Q: How can a helical minibinder hold on to a β-sheet face where aromatic and aliphatic side chains lie among charged ones? The target is a DUF2188 domain-containing protein from an unclassified Devosia.

Target sequence: MWATEAAMQTNWFIIFEARGAWYIDNEGTEFGPFPSKRQAGTEALTIARTFGDKGRRSRVYMPDDHGKHQMIWEGA

Starting binder: MSLEELAEKIVDAAVEGRPEEALELLEDLLDEVKGATAAFAVLSLVNKKKGYSKIRRKYQEKVIKADSYEEAAEATRELIEELSSQ

A model of the two together, with the target as the first chain:
């Protein structure tokens, strides 16, 4: 069910800090805790690439040193 | 109260048509975390509500495009108002 409509929509992974740790939000699903922004980012890229194997494009957003989210990757 | 519990209460109040309560709870959340963190905590709970995917996507984009924590917080206040007007 999800795959048909989700395959036309870019899938977002958003890395954020909360509760003393790092997390990934993927369209309302939370992954974590991760001890660092880098580890959360690496895992988000791994998950995003599995969506790409199924033909769905993804974006990964990570906050910079000033807290502004930057797109660190987009692809399928 | 955890950040997740607070975010859940914010979203519940908003979708139940109580925007003033939701906004007061959001200000409590903003006392604890930066605006972008608060925004994503709230957006995560919005996605658990059926029928709000377009609103969730709209405000996800606004928060990502925000140039400051204050802009992200303001986008979250706008999200609450729109949730309550459905």
């Amino acid at each position: 069910m999800w795959a048909t409509e989700a395959a036309m929509q870019t899938n977002w992974f958003i890395i954020f800090e909360a509760r003393g740790a790092w997390y990934i939000d993927n369209e309302g699903t939370e992954f974590g805790p991760f001890p660092s922004k880098r580890q959360a980012g690496t895992e988000a890229l791994t998950i995003a690439r599995t969506f790409g194997d199924k033909g769905r494009r993804s974006r990964v957003y990570m906050p910079d040193d000033h807290g502004k989210h930057q797109m660190i990757w987009e692809g399928a | 109260m955890s950040l997740e519990e607070l975010a859940e209460k914010i979203v519940d109040a908003a979708v139940e048509g109580r925007p003033e309560e939701a906004l007061e709870l959001l200000e409590d959340l903003l006392d604890e975390v930066k605006g972008a963190t608060a925004a994503f905590a709230v957006l995560s709970l919005v996605n658990k509500k059926k029928g709000y995917s377009k609103i969730r996507r709209k405000y996800q984009e606004k928060v990502i495009k925000a140039d400051s924590y204050e802009e992200a917080a303001e986008a979250t206040r706008e999200l609450i108002e729109e949730l309550s007007s459905q």

A: It has to cover the nonpolar patches while leaving polar groups with partners or water. All structures and outcomes here are computed rather than measured, with binding judged from predicted complexes.

Initially, binder helix 3 places Phe40 against target Ile14 and His69, while Thr37 and Asn47 hydrogen-bond to the target backbone. Binder helix 4 gathers Arg57, Gln60, Glu61 and Ile64 around target Trp12. Each mutant is compared with the template, the best design so far.

Q: What does K54E/K65F do to the binder?

A: Predicted binding is reduced. Binder Lys54 has no stable contact and Lys65 only grazes target Lys68. The mutant cannot be placed reliably, and those sparse contacts don't explain why.

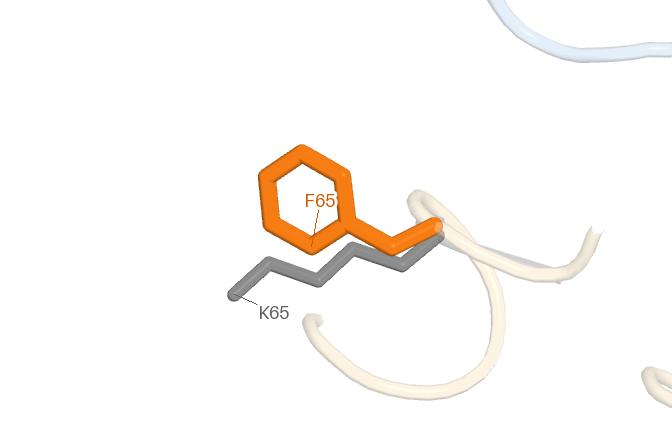
K65F is shown with the old side chain gray and the new orange; target residues, blue in close-ups, are too distant to appear here. Each close-up shows one of several predicted models, with close polar atoms joined by dashes; the description keeps to bonds found in a majority of the models.

Q: And L45M/I64V/K65N?

A: This mutant is predicted to bind worse, with no dependable binding mode. Binder Ile64 rests against target Trp12, Ile14, Tyr61 and His69. Valine may cover that patch less fully, though the other swaps could contribute.

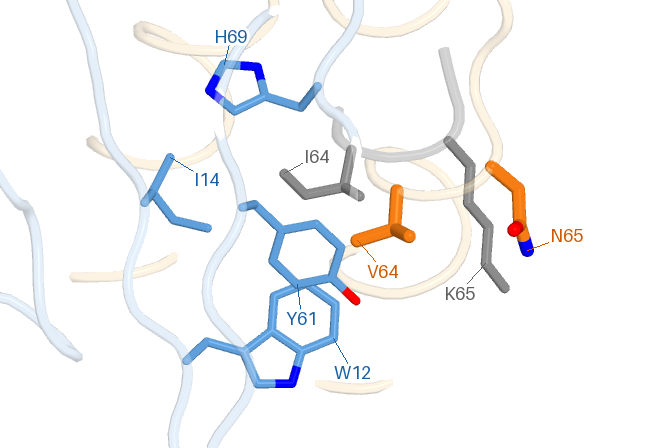
I64V/K65N is shown with target Trp12, Ile14, Tyr61 and His69.

Q: What about A36M/R57L/D67E?

A: These swaps are expected to reduce affinity, and the complex becomes uncertain. Binder Arg57 hydrogen-bonds to the backbone of target Thr10 and forms a salt bridge with target Glu27. Leucine can do neither, a plausible cost, whereas D67E retains the charge that pairs with target Lys68.

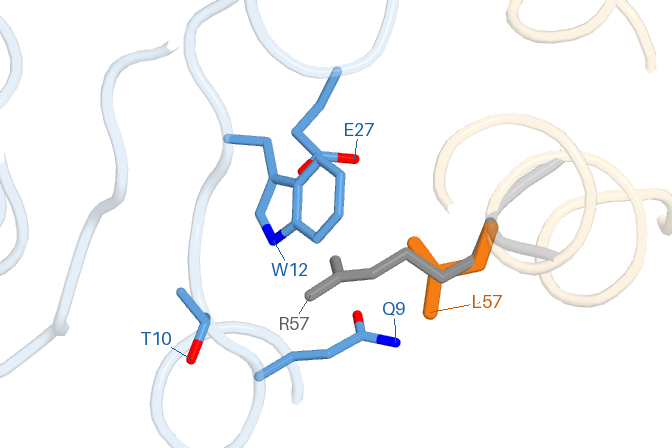
R57L is overlaid on the template's pose beside target Gln9, Thr10, Trp12 and Glu27.

Q: How does F40L fare alone?

A: Predicted binding is improved, and this becomes the template. Binder Leu40 still touches target Ile14 but exchanges target His69 for Phe16. Binder Thr37 also reaches that ring, while binder Ala66 loses its backbone hydrogen bond to target Lys68. The smaller side chain may let helix 3 settle more comfortably on the sheet.

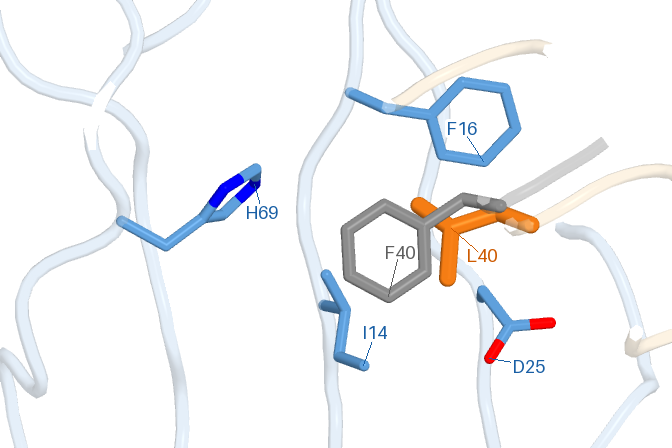
F40L is shown with target Ile14, Phe16, Asp25 and His69.

Q: What happens with L45K/K65F?

A: The pair is computed to be unfavorable. Binder Leu45 has no lasting target partner, and with no trustworthy model of the mutant complex, the cause stays unclear.

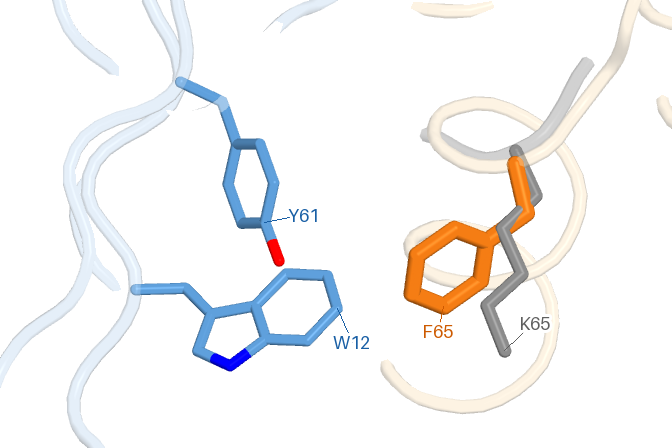
K65F appears beside target Trp12 and Tyr61.

Q: And T37V/V42I?

A: It is predicted to bind worse, and its placement is unresolved. Binder Val42 makes no regular contact, but Thr37 lies against target Phe16 and Ala18 and hydrogen-bonds to the backbone of target Glu17. Valine has a similar shape without the hydroxyl, which may matter in this arrangement.

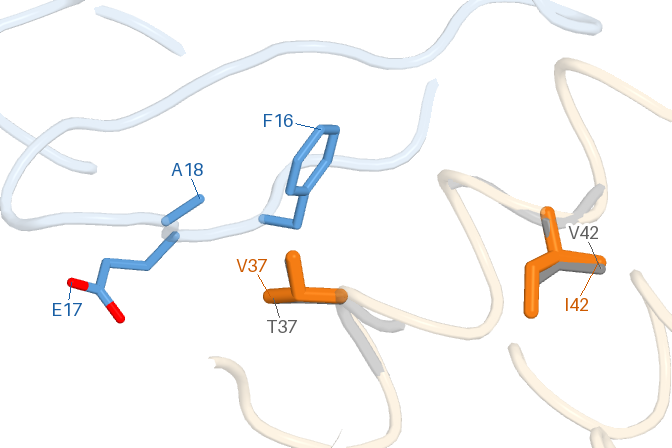
T37V/V42I is overlaid on the template's pose with target Phe16, Glu17 and Ala18.

Q: What does L45K/N47M do?

A: Predicted binding is greatly improved, and both swaps enter the template. Binder Lys45 just brushes target Gly28 and Glu30, while Met47 gives up the asparagine's hydrogen bond to the backbone of target Glu27.

The whole binder shifts. Its Ala41 meets target Phe16, its Met1 backbone bonds to target Arg19, and its Leu40 leaves target Ile14. Binder Thr37 moves from target Phe16 and Glu17 to His69, losing its hydrogen bond. The gain may come from this repositioning, but neither swap can be credited alone.

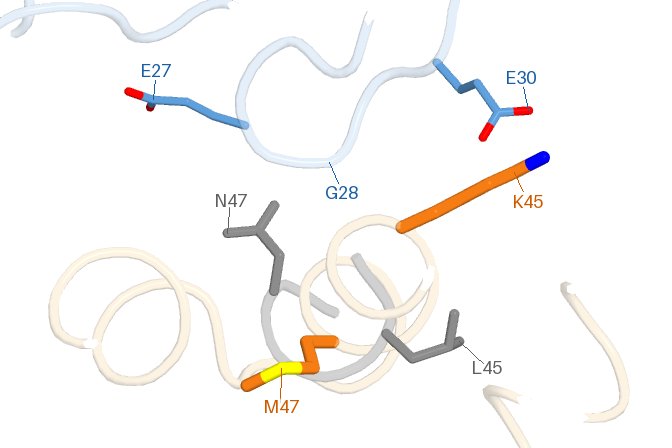
L45K/N47M is shown with target Glu27, Gly28 and Glu30.

Q: How about A38I/R56Q?

A: These swaps are expected to reduce affinity sharply, and no convincing complex emerges. Binder Ala38 sits against target Phe16, where branched isoleucine may fit poorly. Binder Arg56 hydrogen-bonds to the backbone of target Glu27, which the shorter glutamine may not reach.

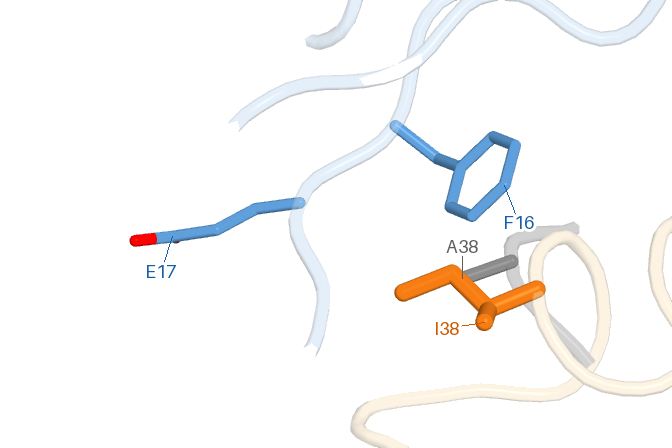
A38I appears with target Phe16 and Glu17.

Q: And E32Y/S44E?

A: Predicted binding is much reduced, with the docking left uncertain. E32Y removes the charge that pairs with target Arg19. Binder Ser44 hydrogen-bonds to target Asp25 and the Gly28 backbone, so a glutamate there could be repelled by the aspartate.

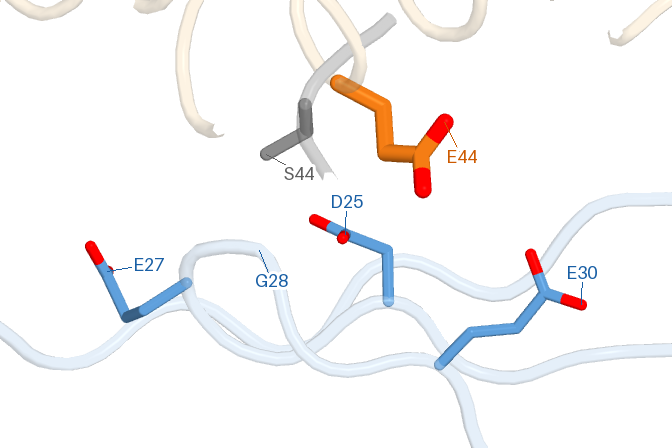
S44E is shown with target Asp25, Glu27, Gly28 and Glu30.

Q: What about S44L/Q60N?

A: This combination is computed to be strongly unfavorable and lacks a reliable fit. Leucine cannot replace the hydrogen bonds of binder Ser44 and may crowd a polar spot. Shortening binder Gln60 could also loosen its contact with target Trp12.

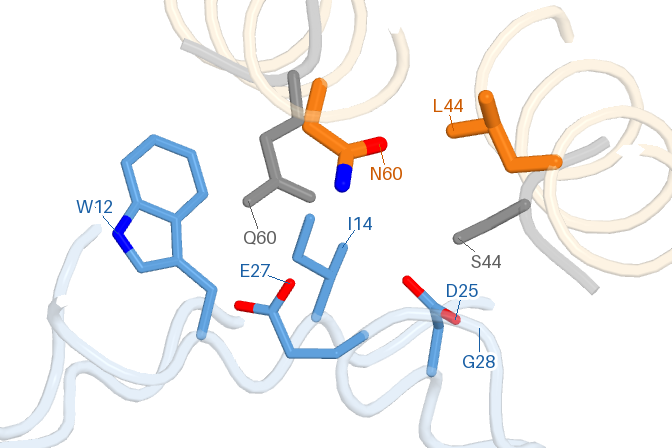
S44L/Q60N appears with target Trp12, Ile14, Asp25, Glu27 and Gly28.

Q: How does E32D/A38W/K48N fare?

A: It is predicted to bind worse. Binder Asp32 loses the salt bridge to target Arg19, presumably for lack of reach. Binder Trp38 keeps the contact with target Phe16, and Asn48 trades target Gly28 and Thr29 for a hydrogen bond to the Glu27 backbone. Gains elsewhere, including salt bridges to target Glu27 and Lys68, apparently don't compensate.

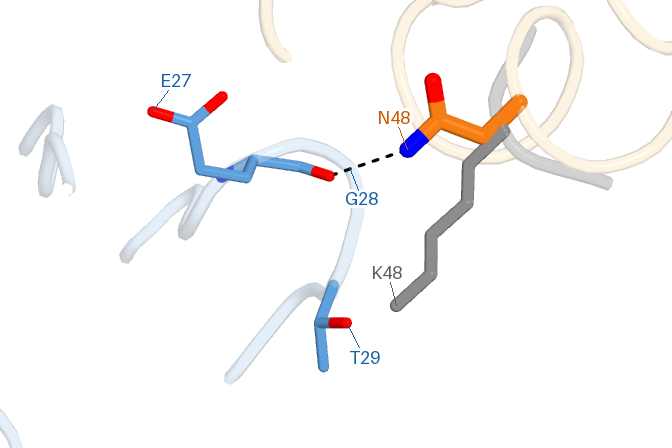
K48N is shown with target Glu27, Gly28 and Thr29.

Q: And E32Y/A38F/R56Y?

A: Predicted binding is greatly reduced, and no clear binding mode remains. The binder loses its charged partner for target Arg19, adds bulk facing target Phe16 and replaces the arginine bonded to target Glu27. Any of these could contribute.

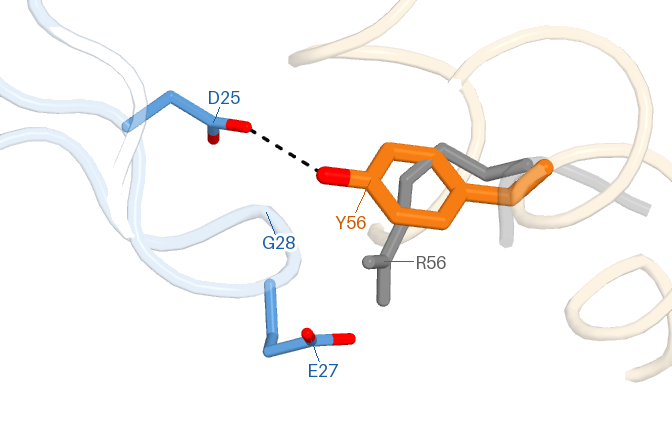
R56Y appears beside target Asp25, Glu27 and Gly28.

Q: What does A41Y/V42I/R56Y do?

A: It is expected to reduce affinity substantially, leaving the binder's position in doubt. Binder Ala41 nestles against target Phe16 and Asp25, probably with little room for tyrosine. However, binder Val42 also touches that ring and Arg56 is replaced again, so the effects can't be separated.

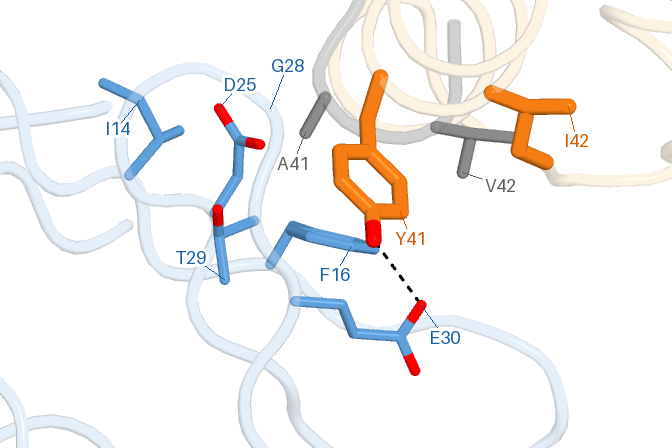
A41Y/V42I is shown with target Ile14, Phe16, Asp25, Gly28, Thr29 and Glu30.

Q: What about S44R/K65F?

A: The pair is expected to enhance affinity and joins the template. Binder Arg44 replaces serine's hydrogen bonds with salt bridges to target Asp25 and Glu27. Binder Phe65 lies against target Trp12 and Tyr61, aromatic surface that the lysine left unused. Both suit their surroundings, so either may help. Elsewhere, binder Lys45 gains a salt bridge to target Glu30, while binder Lys34 loses one to target Glu17 and binder Val42 leaves target Phe16.

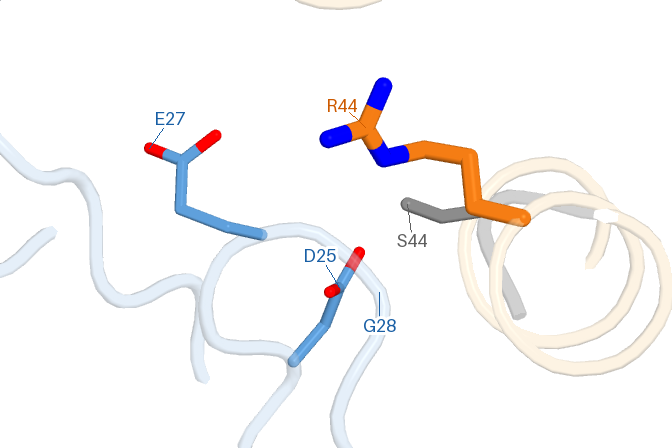
S44R appears with target Asp25, Glu27 and Gly28.

Q: And L6K/Q60N/A72K?

A: This mutant is predicted to bind far worse, with no credible docking. Asparagine may fall short of target Trp12 and Ile14, which binder Gln60 touches. Binder Leu6 and Ala72 make no persistent target contact, but lysines there might disturb the helical bundle.

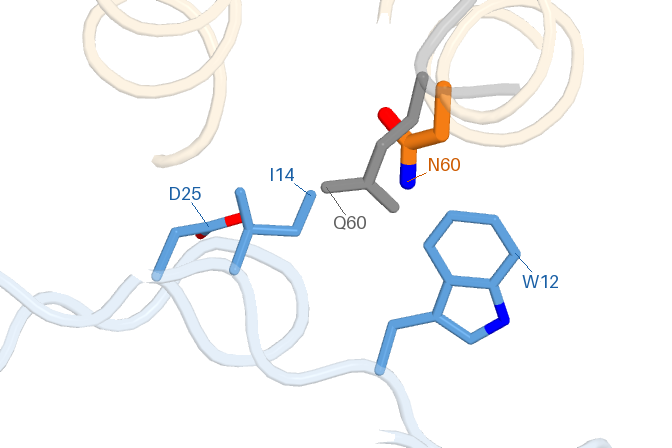
Q60N is shown with target Trp12, Ile14 and Asp25.

Q: How does T37V/V42I/R44S fare?

A: Predicted binding is improved, so these swaps are kept. Binder Val37 stays on target His69, and the larger Ile42 reaches target Phe16. Binder Ser44 surrenders the arginine's salt bridges and only skims target Gly28, so those bridges appear dispensable.

T37V/V42I is computed to be unfavorable on the earlier template, where binder Thr37 has a hydrogen bond to lose. Since the shift it has none, which may explain the difference.

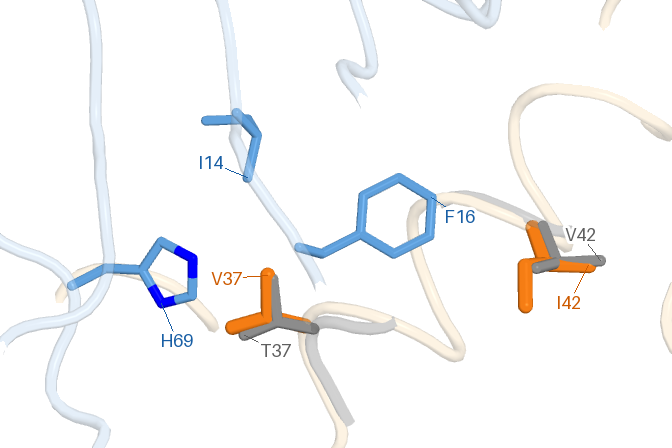
T37V/V42I appears with target Ile14, Phe16 and His69.

Q: Which design is best overall?

A: That last mutant, which is predicted to bind far better than the start and has a confidently modelled interface. It carries T37V/F40L/V42I/L45K/N47M/K65F.

Final binder: MSLEELAEKIVDAAVEGRPEEALELLEDLLDEVKGAVAALAILSKVMKKKGYSKIRRKYQEKVIFADSYEEAAEATRELIEELSSQ

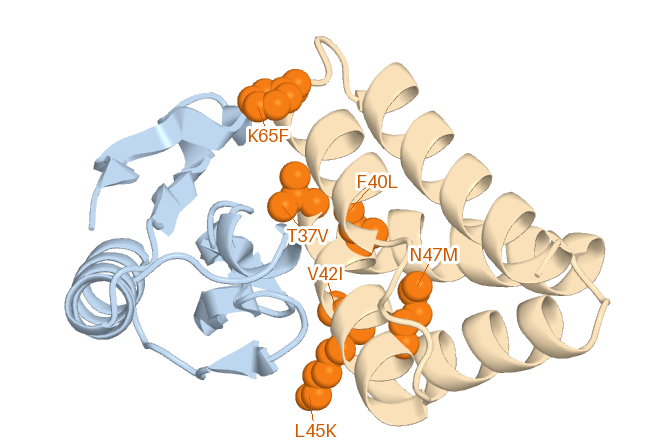
The final complex has the target in pale blue and the binder in pale orange, with side chains changed from the start as orange spheres.

Q: So what does this target want from a binder?

A: The predictions favor close nonpolar cover over the sheet. On binder helix 3, that means small Ala38 and Ala41 plus Ile42 around target Phe16, Val37 on target His69, and leucine rather than phenylalanine at position 40. On helix 4, hydrophobic Ile64 and aromatic Phe65 cover target Trp12 and Tyr61, with the binder's long Arg57, Gln60 and Glu61 flanking the tryptophan.

Around the edge, they favor long, charged side chains: binder Glu32 for target Arg19, Lys45 for target Glu30, Lys48 for target Thr29, and Arg56 and Arg57 for target Glu27. Binder position 44 accepts serine or arginine.

They disfavor bulk at binder positions 38 and 41, glutamate or leucine at 44, shorter side chains at 32, 60 and 64, and replacing the arginines at 56 and 57. These cautions come from combined swaps, so each is tentative, and a swap's effect can change when the binder shifts.